# Recognition of acyl carrier protein by a helical minibinder

A conserved serine distinguishes bacterial acyl carrier protein, bearing the phosphopantetheine arm that holds growing acyl chains. In the site considered here, that serine lay among acidic and hydrophobic side chains, facing a 73-residue minibinder. All structures and outcomes described were computed, and none was measured.

Target sequence: MTDADIRKAFLGELTQIAPDIDADSVGPDDHLQDDLEIDSMDFLNLVTALHQRLGVDIPESDYPKIATLALAVEYLKARIG

Starting binder sequence: MTIEEKMKARFIQDLQEIAEQMPGRDREKYLRKVEEVAAKEDWFLLFNLLREMLSRFPEAWRRAKEARAARAQ

Predicted structure:
């Protein structure tokens, strides 16, 4: 998958879980919890959705590595096999 | 604050807000459990507690979201 494909997949799952988020307005460095204001349940649902859609299991110790769109794309790209 | 510290602080805040919506003595019990987990640097304990609270008190999460929306605007 390309970076653009991963970005689209991430934003697709994010906006499905938090539909008040406008995917076109998400900056690459916006923090999911602080800037986009997703709660802990939404974050856990996002991790689950990414696992189901992309086949990537994200351990809890790695959650800080998907805290922004840019970080998440790099993390997922390295782990999609 | 590091990204990791900010994320932990936000999860702890969410746990506190969920516990505040629990009925009766469970509110105080789970607020104490959240404090204990906050003192430990263990992501597994934190998320296990969150899952326990949501399993036992699924409505508390919805009430916490409503209370946050009323307060955070």
């Amino acid at each position: 998958m390309t970076d653009a494909d991963i970005r689209k997949a991430f934003l697709g799952e994010l906006t499905q879980i938090a539909p008040d988020i406008d995917a076109d307005s998400v900056g690459p460095d916006d923090h999911l919890q602080d800037d986009l204001e997703i709660d802990s349940m939404d974050f856990l649902n996002l991790v689950t959705a990414l696992h189901q859609r992309l086949g990537v299991d994200i351990p809890e110790s790695d959650y800080p590595k998907i805290a922004t769109l840019a970080l998440a794309v790099e993390y997922l790209k390295a782990r999609i096999g | 604050m590091t990204i990791e510290e900010k994320m932990k602080a936000r999860f702890i805040q969410d746990l506190q807000e969920i516990a505040e919506q629990m009925p009766g003595r469970d509110r105080e019990k789970y607020l104490r459990k959240v404090e204990e987990v906050a003192a430990k640097e263990d992501w597994f304990l934190l998320f296990n507690l969150l899952r326990e609270m949501l399993s036992r008190f699924p409505e508390a999460w919805r009430r916490a979201k409503e209370a946050r929306a009323a307060r955070a605007q």

Each design was compared with the parent sequence, meaning the best one found up to that point.

## Helix 3 and the surface around target Leu44 and Glu60

The substitution R51L, in binder helix 3, scored below the parent sequence. Arg51 had formed a salt bridge with target Glu60, which an uncharged leucine could not supply. The design could not be placed reliably on the target, so the missing charge was only a plausible cause.

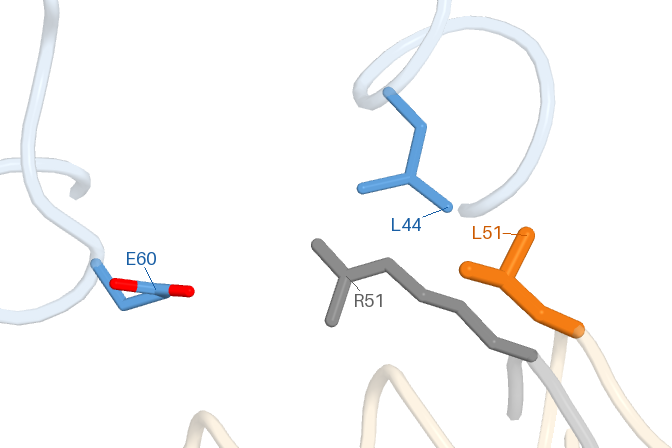
R51L beside target Leu44 and Glu60, with the old side chain in gray, the new one in orange and target residues in blue. Here and below, any dashes link polar atoms that lie close in one sampled model; the text goes by what most predictions agree on, which may be fewer bonds.

Combining D14L in helix 1 with F47V in helix 3 gave a predicted loss. Asp14 had hydrogen-bonded to both the backbone and side chain of target Ser40, while Phe47 had rested against target Leu44, Glu60 and Tyr63. A leucine side chain could not make those hydrogen bonds, but the binding geometry was uncertain and the two effects were inseparable.

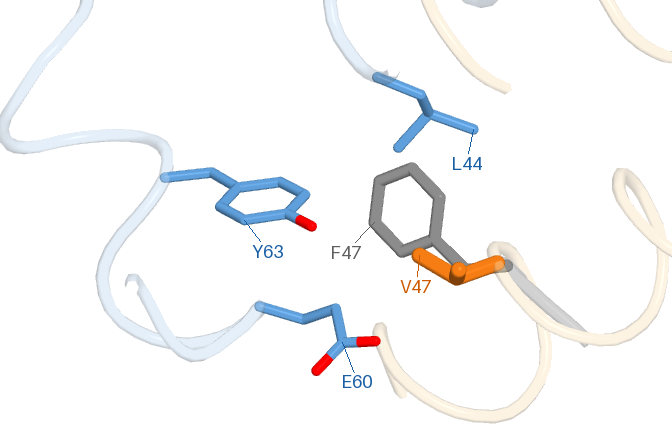
F47V, overlaid on the parent's pose, with target Leu44, Glu60 and Tyr63.

Predicted affinity was lower with L50H. Binder Leu50 had lain against target Leu44, a pairing of two aliphatic side chains. A polar imidazole probably suited that surface less well, although no dependable model of the complex emerged.

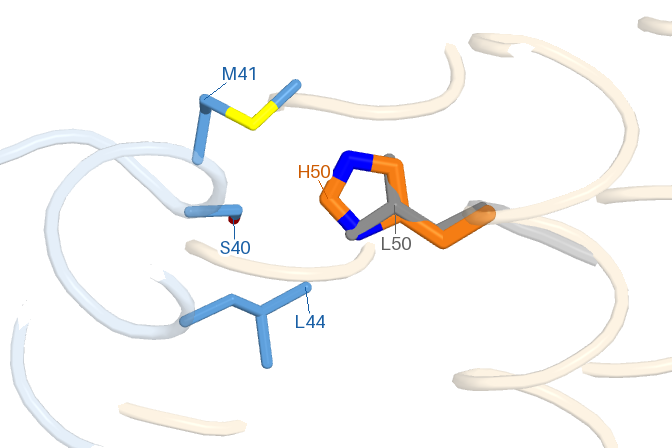
L50H, overlaid on the parent's pose, with target Ser40, Met41 and Leu44.

F44K, also in helix 3, was predicted to improve binding and entered the parent sequence. Both phenylalanine and lysine only grazed target Glu60, so direct contacts did not explain the gain. A polar side chain may simply have suited this peripheral position better.

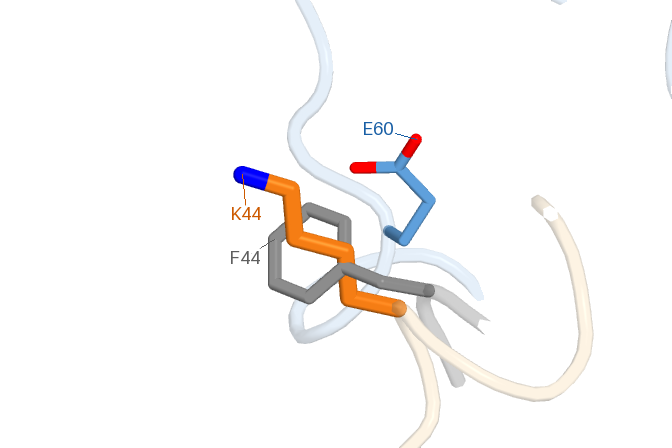
F44K beside target Glu60.

The design carrying F47H scored below its parent. Histidine kept the contacts with target Leu44 and Glu60 and added a hydrogen bond to the latter, but no longer reached target Tyr63. Binder Arg51 lost its salt bridge to Glu60, while Phe11 and Trp43 parted from target Gln33 and Ser61, respectively. The new hydrogen bond apparently did not repay these disturbances.

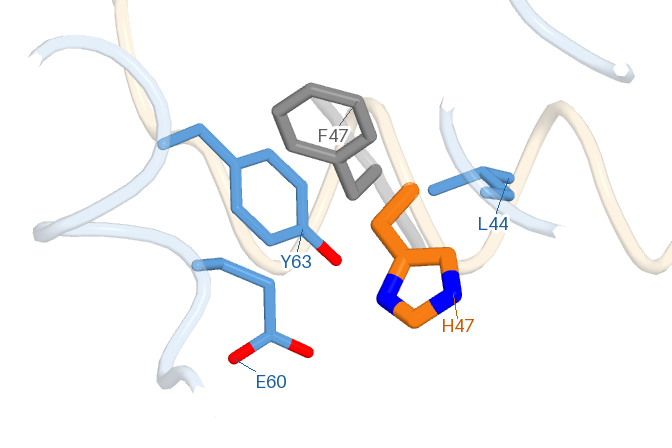
F47H with target Leu44, Glu60 and Tyr63.

Together, E4S and R51E were predicted to impair binding. Glu4, early in helix 1, had touched target Pro64, and Arg51 had bridged to target Glu60 and hydrogen-bonded to target Tyr63. A carboxylate at position 51 might have been repelled by Glu60, but neither substitution was isolated and the binder's placement was unresolved.

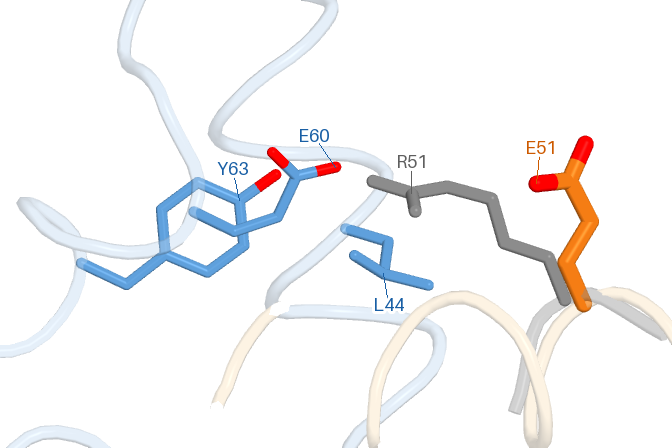
R51E, overlaid on the parent's pose, with target Leu44, Glu60 and Tyr63.

## The acidic flanks at target Asp34 and Asp39

K6R with W61Y produced a predicted gain, and both were carried forward. In helix 1, Arg6 preserved the lysine's salt bridge to target Asp34 and also reached target His31. In helix 4, Tyr61 lay against target Asp39 and Met41 as tryptophan had, and added a hydrogen bond to Asp39, a good partner for a phenolic hydroxyl. Binder Lys65 lost its salt bridge to that aspartate. Either substitution could have supplied the benefit.

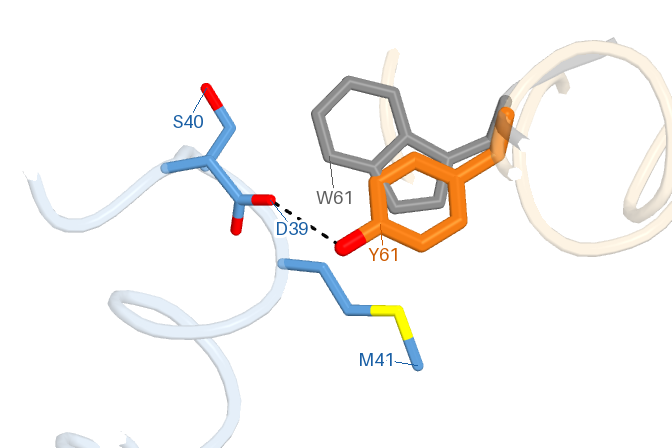
W61Y with target Asp39, Ser40 and Met41.

The pair R6L and W43T lowered predicted affinity. Leu6 gave up the salt bridge to target Asp34 and the contact with His31. In helix 3, the small Thr43 found no lasting partner where tryptophan had covered target Glu60, Ser61 and Pro64. Binder Arg10, Phe11 and Phe47 also lost some packing, so the cost may have been spread across the interface.

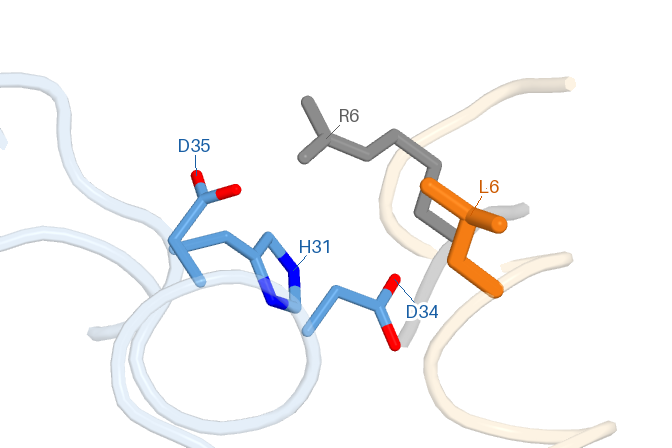
R6L with target His31, Asp34 and Asp35.

## Helix 1 against target Gln33, Ser40 and Phe43

A design combining F11L and D14T scored below the parent sequence. Phe11 had fitted against target Gln33, Ser40 and Phe43, and Asp14 had hydrogen-bonded to Ser40. Their replacements merely brushed that serine, and binder Arg6, Met7 and Tyr61 lost packing as well. Removal of the broad ring, the carboxylate or both could have been responsible.

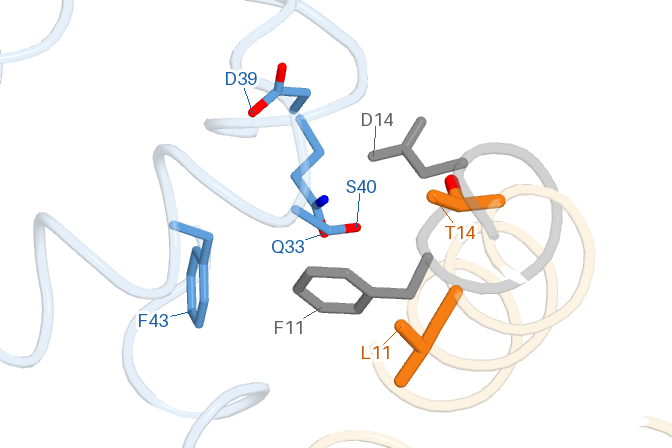
F11L and D14T with target Gln33, Asp39, Ser40 and Phe43.

M7I and R10N brought a predicted loss. The flexible Met7 had reached target Gln33, Phe43, Tyr63, Pro64 and Ala67, whereas the branched isoleucine met only Pro64 and Ala67. Asn10 still touched Gln33 and made a hydrogen bond to target Asp34, but lacked the arginine's salt bridge there and its hydrogen bond to the Gln33 backbone. Reach seemed to matter at one or both positions.

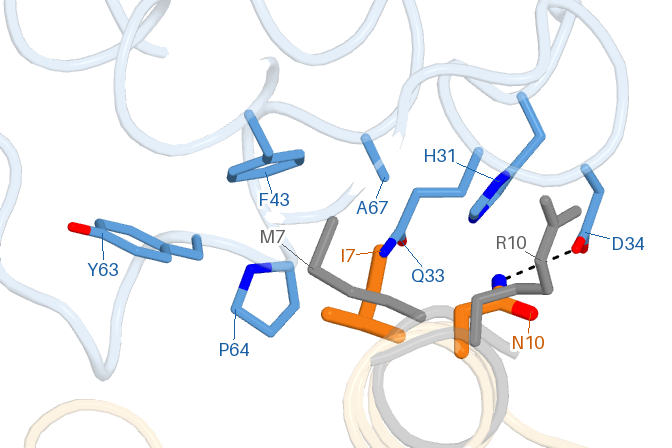
M7I and R10N with target His31, Gln33, Asp34, Phe43, Tyr63, Pro64 and Ala67.

## Across the face from target Met41 to Tyr63

W43R with L54V gave a large predicted gain, and this design became the parent sequence. Arg43 made no persistent contact in place of the tryptophan's packing on target Glu60, Ser61 and Pro64, and Val54 touched target Met41 as leucine had. Elsewhere, binder Phe11 gained target Leu44, Lys44 gained target Glu60 and Leu50 gained target Met41, while Arg6, Met7 and Arg10 shed some packing. The helices may have settled differently on the target, but neither substitution could be credited alone.

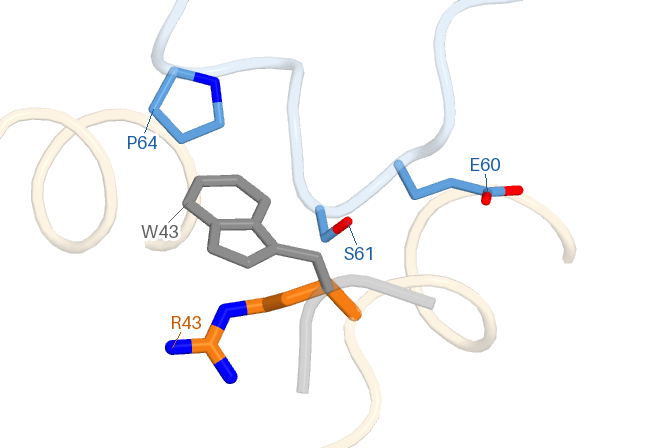
W43R with target Glu60, Ser61 and Pro64.

L50I was predicted to impair binding. Binder Leu50 had by now spanned target Ser40, Met41 and Leu44, and isoleucine failed to reach Leu44. Because the two side chains are isomers of similar hydrophobicity, the result pointed to the position of the branch.

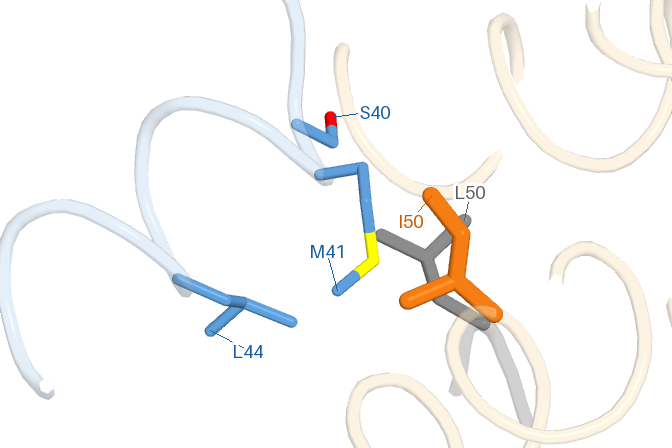
L50I with target Ser40, Met41 and Leu44.

With R6K and F11M, predicted affinity was lower. Lys6 maintained the salt bridge to target Asp34, but Met11 only skimmed target Ser40, where phenylalanine had pressed against both Ser40 and Leu44. New salt bridges from binder Lys65 to target Asp39 and Asp42 did not offset the change. Loss of the ring was the likelier cause, though it was not tested separately.

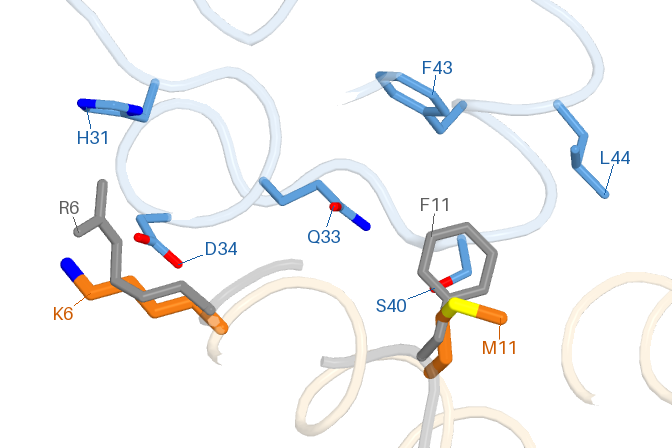
F11M and R6K with target His31, Gln33, Asp34, Ser40, Phe43 and Leu44.

F47V on its own scored above the parent sequence and was retained. Valine kept the contacts with target Leu44 and Glu60 but relinquished Tyr63. Binder Arg43 now lay against Tyr63 and Glu60 and hydrogen-bonded to the Glu60 backbone, perhaps using room vacated by the ring. This cast suspicion on D14L in the earlier pairing, although the surrounding sequence had since changed.

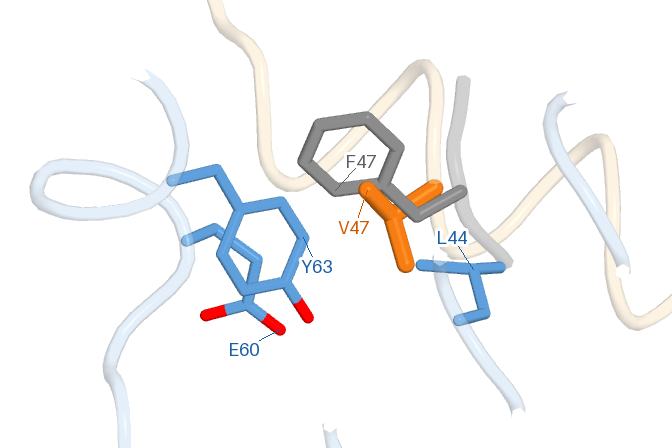
F47V with target Leu44, Glu60 and Tyr63.

Predicted affinity was higher with R43W and K44E, and both were kept. Trp43 covered target Glu60 and Tyr63, without the arginine's backbone hydrogen bond or its contact with target Pro64. Glu44 had little contact with Glu60, against which lysine had rested, and binder Val47 also drew away from it. Meanwhile, binder Phe11 gained target Phe43. Better aromatic packing may have outweighed the lost contacts, but the contribution of each substitution was unknown.

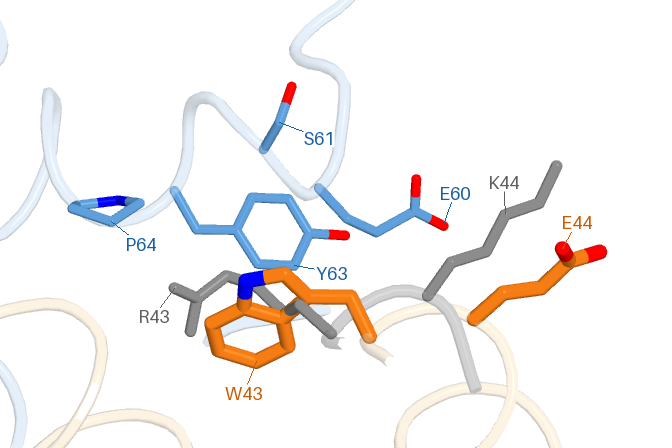
R43W and K44E with target Glu60, Ser61, Tyr63 and Pro64.

D14T combined with V54L scored far below the parent sequence. Thr14 still touched target Ser40 but made neither of the aspartate's hydrogen bonds, and Leu54, like valine, met target Met41. Binder Leu50 and Arg51 lost target Met41 and Leu44, respectively, and Arg10 exchanged a hydrogen bond to the target Ile38 backbone for a salt bridge to Asp34. Added packing by binder Phe11 and Trp43 did not compensate. Lost hydrogen bonding and extra bulk at position 54 were both plausible causes.

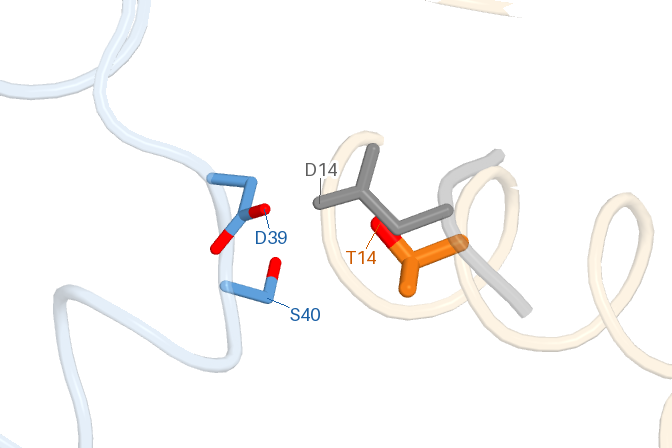
D14T with target Asp39 and Ser40.

## The interface as a whole

The best design was the one produced by R43W and K44E. It differed from the start by K6R, F44E, F47V, L54V and W61Y, scored far above it, and had a confidently modelled interface.

Final binder sequence: MTIEERMKARFIQDLQEIAEQMPGRDREKYLRKVEEVAAKEDWELLVNLLREMVSRFPEAYRRAKEARAARAQ

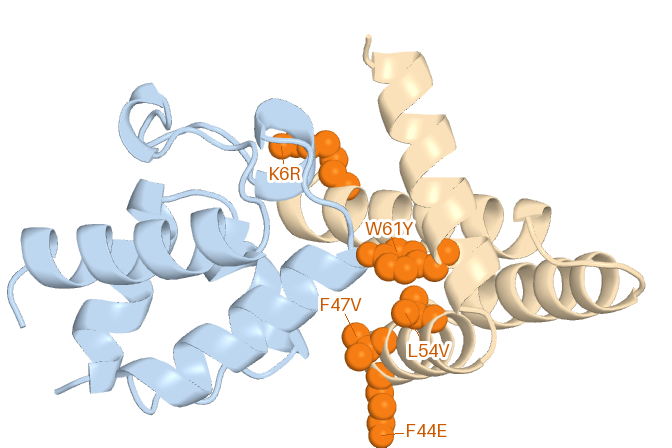
The final complex, with the target in pale blue, the binder in pale orange and side chains that differ from the start as orange spheres.

On helix 1, the predictions favored Asp14 to hydrogen-bond with target Ser40, Arg6 to pair with target Asp34, and Arg10 to reach the target backbone at Gln33 and Ile38. A flexible Met7 and an aromatic Phe11 together covered target Phe43, Leu44, Tyr63 and Pro64. These preferences rested on paired substitutions.

On helix 3, they favored leucine at position 50 against target Met41 and Leu44, flanked by compact valines at 47 and 54, with arginine at 51 and a polar residue at 44. Tryptophan or arginine served at binder position 43, depending on its neighbors, and Tyr61 in helix 4 offered a hydrogen bond to target Asp39. The predictions disfavored histidine at binder positions 47 and 50, isoleucine at 50, leucine or glutamate at 51, and every design that gave up Phe11 or Asp14.